Designing a nanobody against a DUF2007 domain-containing protein

The target is a DUF2007 domain-containing protein from the FCB group of bacteria, possibly just one domain of it: MSYREPLVTVITATNPGLLAVIKSVLDDAEIPCITRGEGFQTLYAAGHVDVLVFESDAEQARALLKDL

The starting binder is a nanobody: QVQLVESGGGLVQAGDSLRLSCAASGLTDSISVMGWFRQAPGREREFVASIRVSSGSTYGTDSVKGRFAISRDNAKNTMYLQMNSLKPEDTAVYYCAARARISPYLSDRYWGQGTQVTVSS

Predicted structure:
Amino acid sequence: MSYREPLVTVITATNPGLLAVIKSVLDDAEIPCITRGEGFQTLYAAGHVDVLVFESDAEQARALLKDL
Amino acid sequence: QVQLVESGGGLVQAGDSLRLSCAASGLTDSISVMGWFRQAPGREREFVASIRVSSGSTYGTDSVKGRFAISRDNAKNTMYLQMNSLKPEDTAVYYCAARARISPYLSDRYWGQGTQVTVSS
């Protein structure tokens, strides 16, 4: 049985500095991620960016990111 | 396509060990991550452990850390779960899963049919 693996949100970044740290942590763990809302954050100066990973990486990603 | 077949389940007593196997076949070159999930009756399927094919890096959930070890034999396309110090709460159907990468933003997920592990007190 197979299906297209969903992308799920694991953390929301409230500023660009935090986002950069999140991307670095996930990259070190070889966890690919997609961001949603970066353009919105730039336009509104106070928005947030959702960070999504493949479902199979979500448990590990959340564990790595829990103290940010 | 990828096929996953689990084996090694059975009935054991608390404190015993078991080793589960998951043989992958078909178009296995695109598999990037393999892992184990388990589902006890009346509960949601839960993550147990995963391994990255390229690096061999592993991760296991807190409830099994120190007791279960995931590994992979690249030559045989077979993943293992060594389960030590088994407890009755480890009773579940154990499922093998694999992620096959299509592109940086697209992957497909494959599931095996499951193998029953029963731990009696």

Numbering is sequential along each chain and follows no antibody scheme. The site has two parts. The target's N-terminal strand, from Met1 to about Glu5, makes backbone hydrogen bonds with the binder's CDR3 and the adjoining Trp111, close to target Phe54. A largely helical patch, carrying the acidic Glu30, Asp57 and Glu59, faces CDR2 and part of the framework. All structures are computed, and every effect on binding is a prediction from the modelled interface, with nothing measured.

Each trial makes one or more swaps in the working design, the best binder so far.

Trial 1, Ser107Asn/Arg109Val, is predicted to bind far worse. Binder Ser107 rests against target Phe54, and binder Arg109 forms a salt bridge with target Glu5. Asparagine is bulkier than serine and valine cannot make the bridge, but the variant has no reliable placement on the target, and either swap could be responsible.

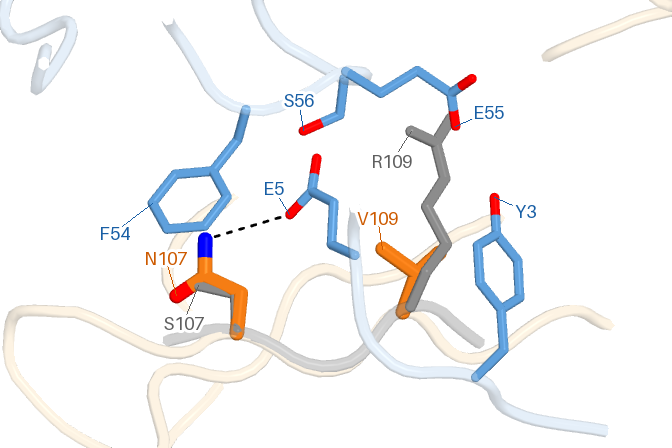
Arg109Val and Ser107Asn near target Tyr3, Glu5 and Phe54, with old side chains gray, new ones orange and target residues blue. Each close-up shows one of several predicted models, with close polar atoms joined by dashes; the text goes by what most predictions agree on, which may be fewer bonds.

In trial 2, Ser50Gly/Tyr59Leu, predicted affinity decreases sharply. Binder Tyr59 lies across target Glu59, Gln60 and Ala63, while binder Ser50 only grazes Gln60. The new contacts are uncertain. Leucine may cover the helix less well than a ring, and glycine may loosen CDR2.

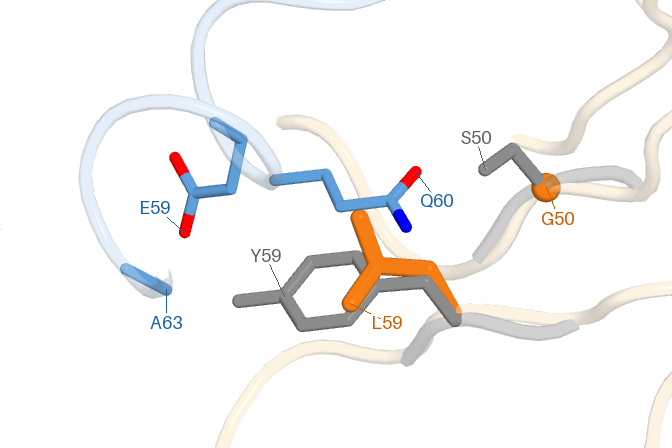
Tyr59Leu and Ser50Gly overlaid on the earlier pose, beside target Glu59, Gln60 and Ala63.

Trial 3, Leu106Gln/Asp108Arg, underperforms badly in silico. Both original residues engage target Arg4, the leucine by packing and the aspartate through a salt bridge. No dependable complex emerges, plausibly because Arg4 now meets a like charge and loses a nonpolar neighbour.

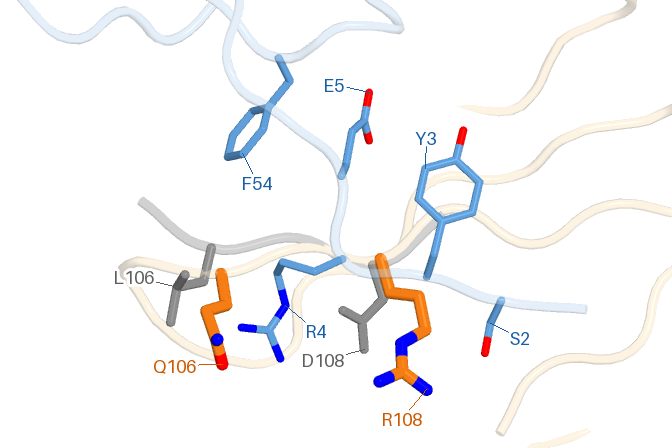
Leu106Gln and Asp108Arg overlaid on the earlier pose, around target Tyr3, Arg4 and Glu5.

Trial 4 makes Arg52Ser/Arg99Met, and predicted affinity falls steeply. Both binder arginines form salt bridges with target Asp57. Arg52 also hydrogen bonds to the target backbone at Ala29 and Glu30, and Arg99 to target Ser56. The variant's position is unresolved, but removing two positive charges from an acidic surface is a likely cost.

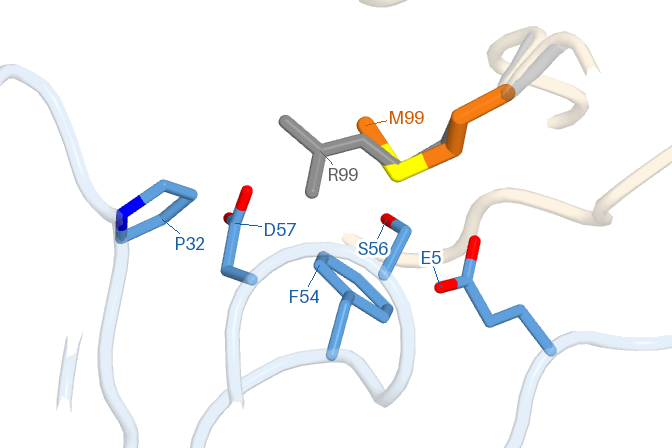
Arg99Met overlaid on the earlier pose, among target Glu5, Phe54, Ser56 and Asp57.

Trial 5, Arg109His, leaves predicted affinity about unchanged. Histidine keeps the backbone hydrogen bond to target Tyr3 and still lies against Tyr3 and Glu5. It gives up the Glu5 salt bridge and the contact with target Ser56, and binder Arg52 loses its bond to target Ala29. This suggests that the bridge from position 109 is dispensable. The swap is not kept.

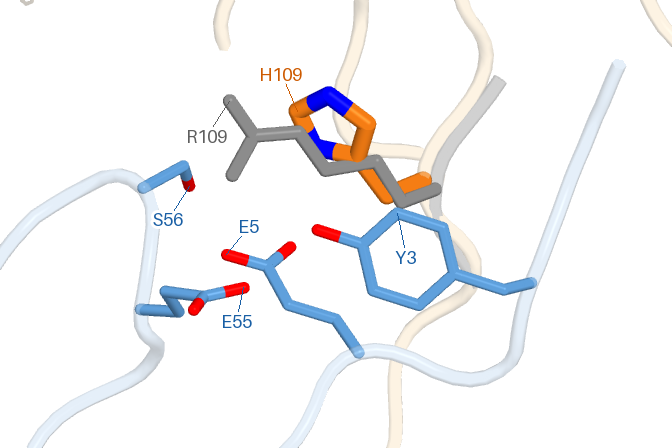
Arg109His beside target Tyr3, Glu5 and Ser56.

Trial 6, Tyr59Met, is predicted to bind worse. A flexible chain replaces the ring that covers target Glu59, Gln60 and Ala63, and the binding geometry becomes uncertain. Since this swap stands alone, it suggests that tyrosine's broad, rigid side chain suits the helix.

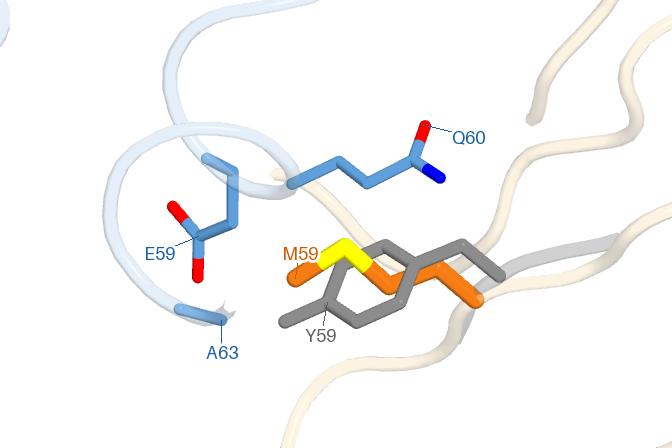
Tyr59Met facing target Glu59, Gln60 and Ala63.

With Tyr59Phe/Tyr110Asn, trial 7 underperforms by a wide margin in silico. Phenylalanine keeps the ring at binder position 59 and drops only the hydroxyl, while asparagine removes the ring lying against target Ser2. Without a trustworthy structure or separate swaps, we cannot divide the blame.

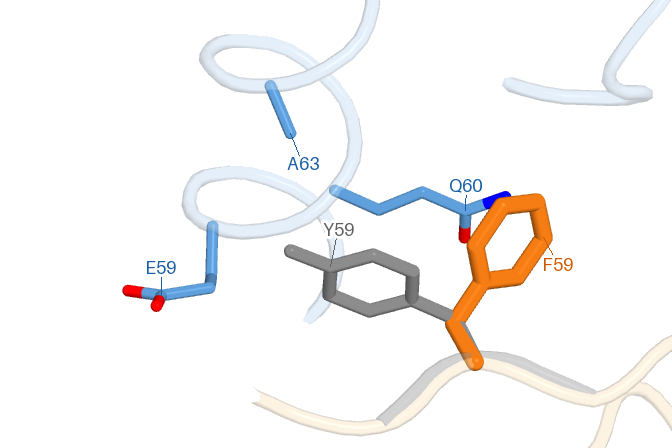
Tyr59Phe overlaid on the earlier pose, beside target Glu59, Gln60 and Ala63.

In trial 8, Arg52Tyr, predicted affinity decreases greatly. Tyrosine cannot reproduce the salt bridge to target Asp57, and its hydroxyl is probably a poor substitute for a guanidinium group that reaches the backbone of both Ala29 and Glu30. This swap alone is enough to leave the binder without a convincing fit.

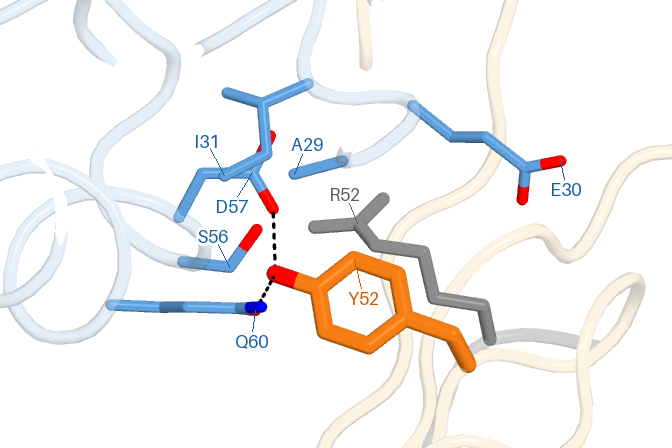
Arg52Tyr among target Ala29, Glu30 and Asp57.

Trial 9, Val33Asn/Tyr110Asn, is predicted to bind much worse. Binder Val33, in CDR1, only brushes target Asp57, and binder Tyr110 touches target Ser2. The new arrangement is unclear. Tyr110Asn also appears in trial 7, which casts suspicion on it, although losing valine could disturb the binder's own packing.

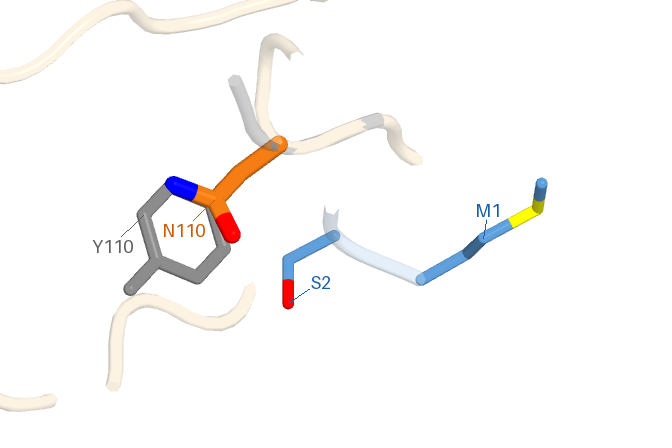
Tyr110Asn overlaid on the earlier pose, near target Met1 and Ser2.

Trial 10 combines Arg52Tyr/Asp108Asn and strongly underperforms in silico. The swaps remove charges that pair with target Asp57 and Arg4, respectively, and the complex is poorly defined. Arg52Tyr is already very damaging alone, so we learn little about binder Asp108.

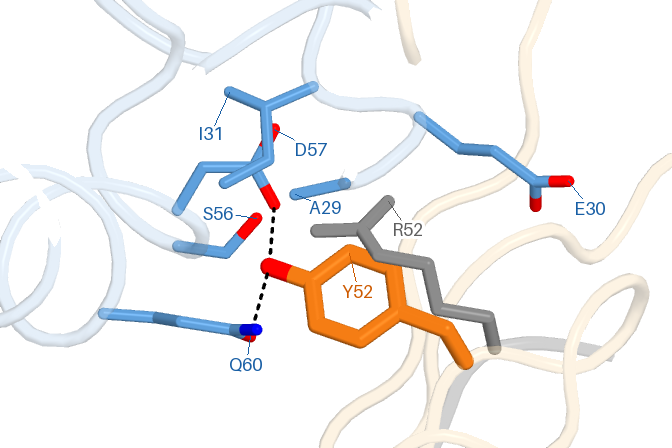
Arg52Tyr near target Glu30, Asp57 and Gln60.

For trial 11, Arg99Asp/Ile102Val, the prediction is far weaker binding. Binder Arg99 lies against target Glu5 and Phe54 and pairs with Asp57, whereas binder Ile102 scarcely reaches target Arg4. Repulsion between the new aspartate and the target's acids is a reasonable explanation, though there is no reliable structure to confirm it.

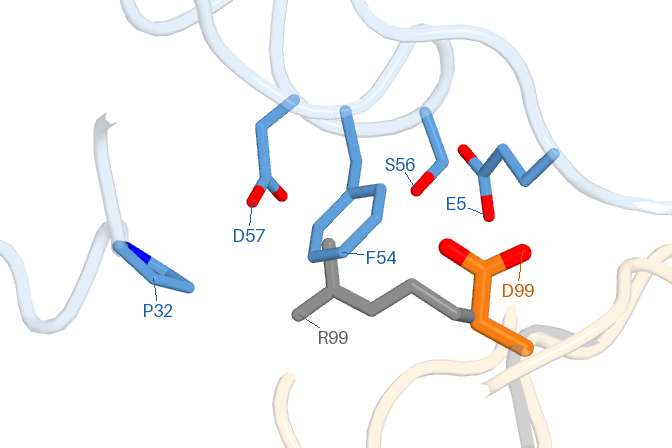
Arg99Asp overlaid on the earlier pose, among target Glu5, Phe54 and Asp57.

Trial 12, Leu106Ile/Tyr110Asp, brings a large decrease in predicted affinity. The original residues touch target Arg4 and Ser2, respectively, and their replacements cannot be placed with confidence. Isoleucine branches closer to the backbone, and aspartate trades a ring for a small charged group. Either might unsettle CDR3.

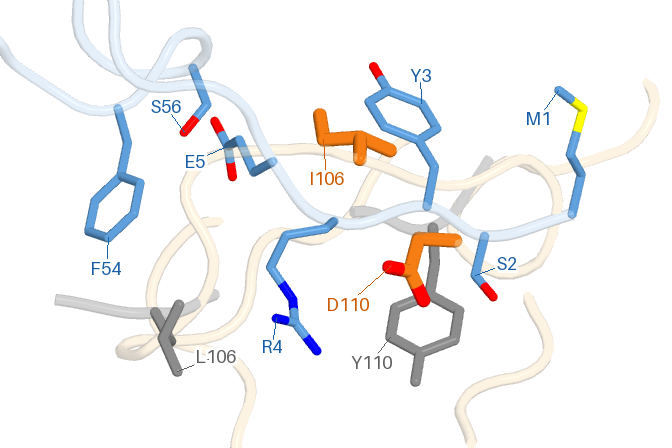
Leu106Ile and Tyr110Asp overlaid on the earlier pose, along target Met1 to Glu5.

Trial 13, Ser107Ala, is predicted to bind better. Like serine, alanine makes a backbone hydrogen bond with target Glu5 and sits against Phe54, so the contacts alone do not explain the gain. Perhaps a methyl group suits the aromatic ring better than a hydroxyl, which is costly to remove from water. Ala107 enters the working design.

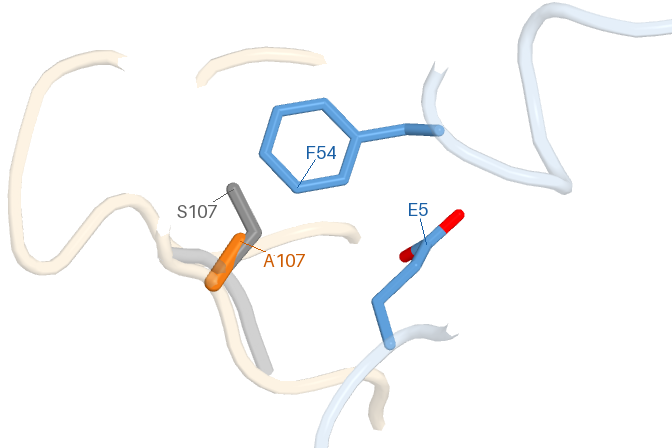
Ser107Ala beside target Glu5 and Phe54.

In trial 14, Arg52Asp/Tyr110Glu, predicted affinity drops sharply. In the working design, Arg52 bonds with target Ala29, Glu30, Asp57 and Gln60, and binder Tyr110 still meets target Ser2. The variant finds no well-defined position. It adds two acids against an already acidic target, and the one at position 52 is probably repelled by Asp57.

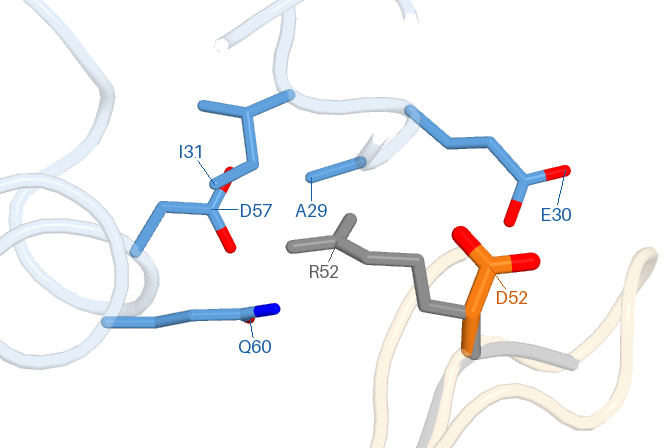
Arg52Asp overlaid on the earlier pose, among target Ala29, Glu30, Asp57 and Gln60.

Trial 15, Arg109Leu/Tyr110Leu, outperforms the working design in silico. Binder Leu109 retains the backbone bond to target Tyr3 and the packing against Tyr3, Glu5 and Ser56, but lacks the salt bridges that arginine makes in the working design with target Glu5 and Glu55. Binder Leu110 still touches target Ser2.

The neighbours adjust too. Binder Arg99 switches from packing against target Glu5 to a salt bridge with it. Binder Phe37 and Asp108 gain contacts with target Ser56 and Tyr3, respectively, while binder Arg52 loses its bond to target Ala29. One reading is that leucine supplies the packing while Arg99 takes over the charge pairing. Neither swap is isolated, and both are carried forward.

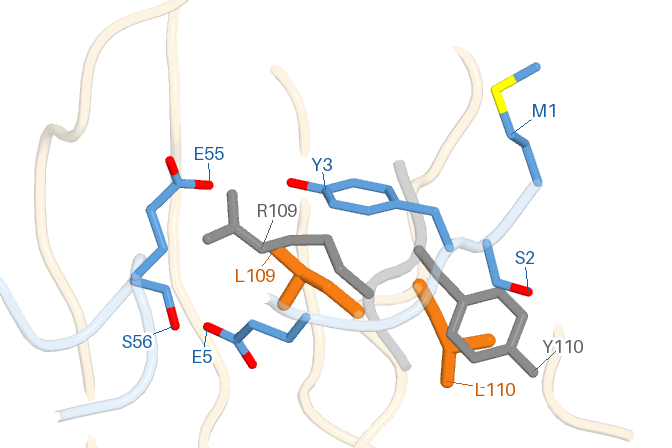
Arg109Leu and Tyr110Leu beside target Ser2, Tyr3, Glu5 and Ser56.

With Ser57Leu/Leu110Tyr in trial 16, predicted affinity increases. Binder Ser57 hardly reaches target Glu30, but the longer leucine lies against both Ala29 and Glu30. The restored Tyr110 keeps the contact with target Ser2. Binder Phe47 gains a backbone hydrogen bond to target Glu59 and packing against Gln60, and binder Ser50 bonds to Gln60. The bond from binder Thr61 to Glu59 is lost, as is the contact of binder Asp108 with target Tyr3. Added nonpolar coverage may explain the gain, though the returning tyrosine could contribute. Both swaps join the working design.

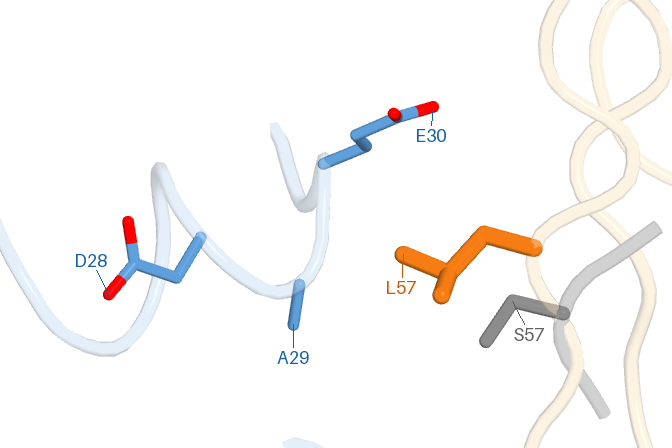
Ser57Leu next to target Asp28, Ala29 and Glu30.

Trial 17, Leu57Ile/Tyr110Phe, is predicted to bind far worse. Isoleucine still touches target Ala29 and Glu30, and phenylalanine target Ser2, so the local contacts do not account for the loss. Elsewhere, the contacts just gained by binder Phe47 and Ser50 disappear, while binder Ser54 bonds to target Glu30 and binder Tyr59 picks up target Glu59 and Ala63. The binder may sit differently on the helix, and either swap could be the cause. Neither is kept.

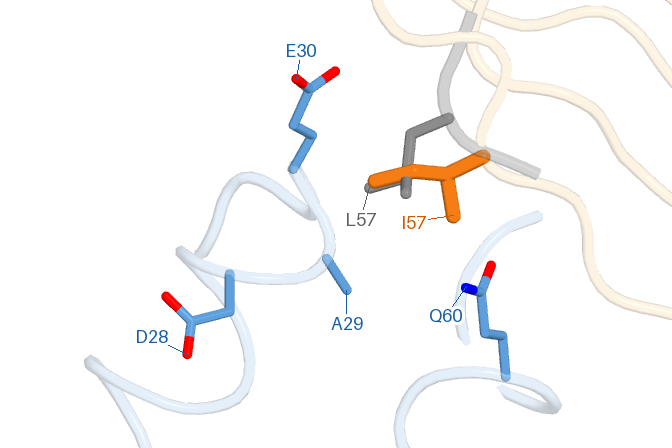
Leu57Ile near target Ala29, Glu30 and Gln60.

The best design overall comes from trial 16. It carries Ser57Leu/Ser107Ala/Arg109Leu, has a confidently modelled interface, and is predicted to bind far better than the start.

Its sequence is: QVQLVESGGGLVQAGDSLRLSCAASGLTDSISVMGWFRQAPGREREFVASIRVSSGLTYGTDSVKGRFAISRDNAKNTMYLQMNSLKPEDTAVYYCAARARISPYLADLYWGQGTQVTVSS

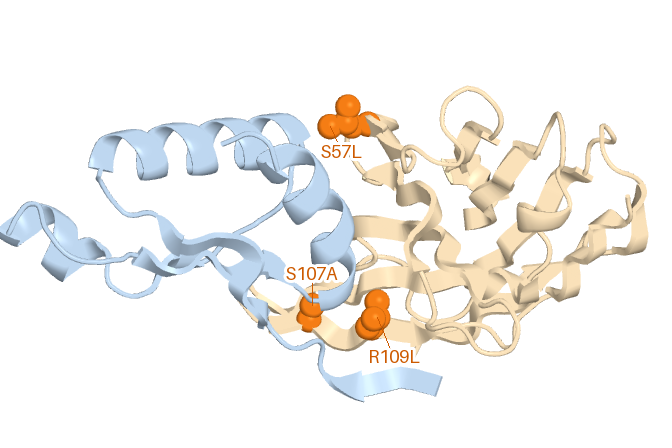
The final complex, with the target pale blue, the binder pale orange and the side chains that differ from the start as orange spheres.

For this target, the predictions favor a binder that pairs its backbone with the N-terminal strand through positions 107, 109 and 111, and presents Arg52 and Arg99 to target Asp57. Around that core, they favor a small nonpolar alanine at 107 against target Phe54, and leucines at 109 against target Tyr3 and at 57 against target Ala29 and Glu30, although each leucine is tested only alongside another swap. The best design also keeps Tyr59 on the target helix, Leu106 and Asp108 at target Arg4, and Tyr110 at target Ser2.

The clearest things to avoid are tyrosine in place of binder Arg52 and methionine in place of Tyr59. Paired swaps also argue against acids at 52 or 99, a positive charge at 108, and asparagine or an acid at 110. Even conservative swaps at 57 and 110, made together, can cost much of the predicted affinity.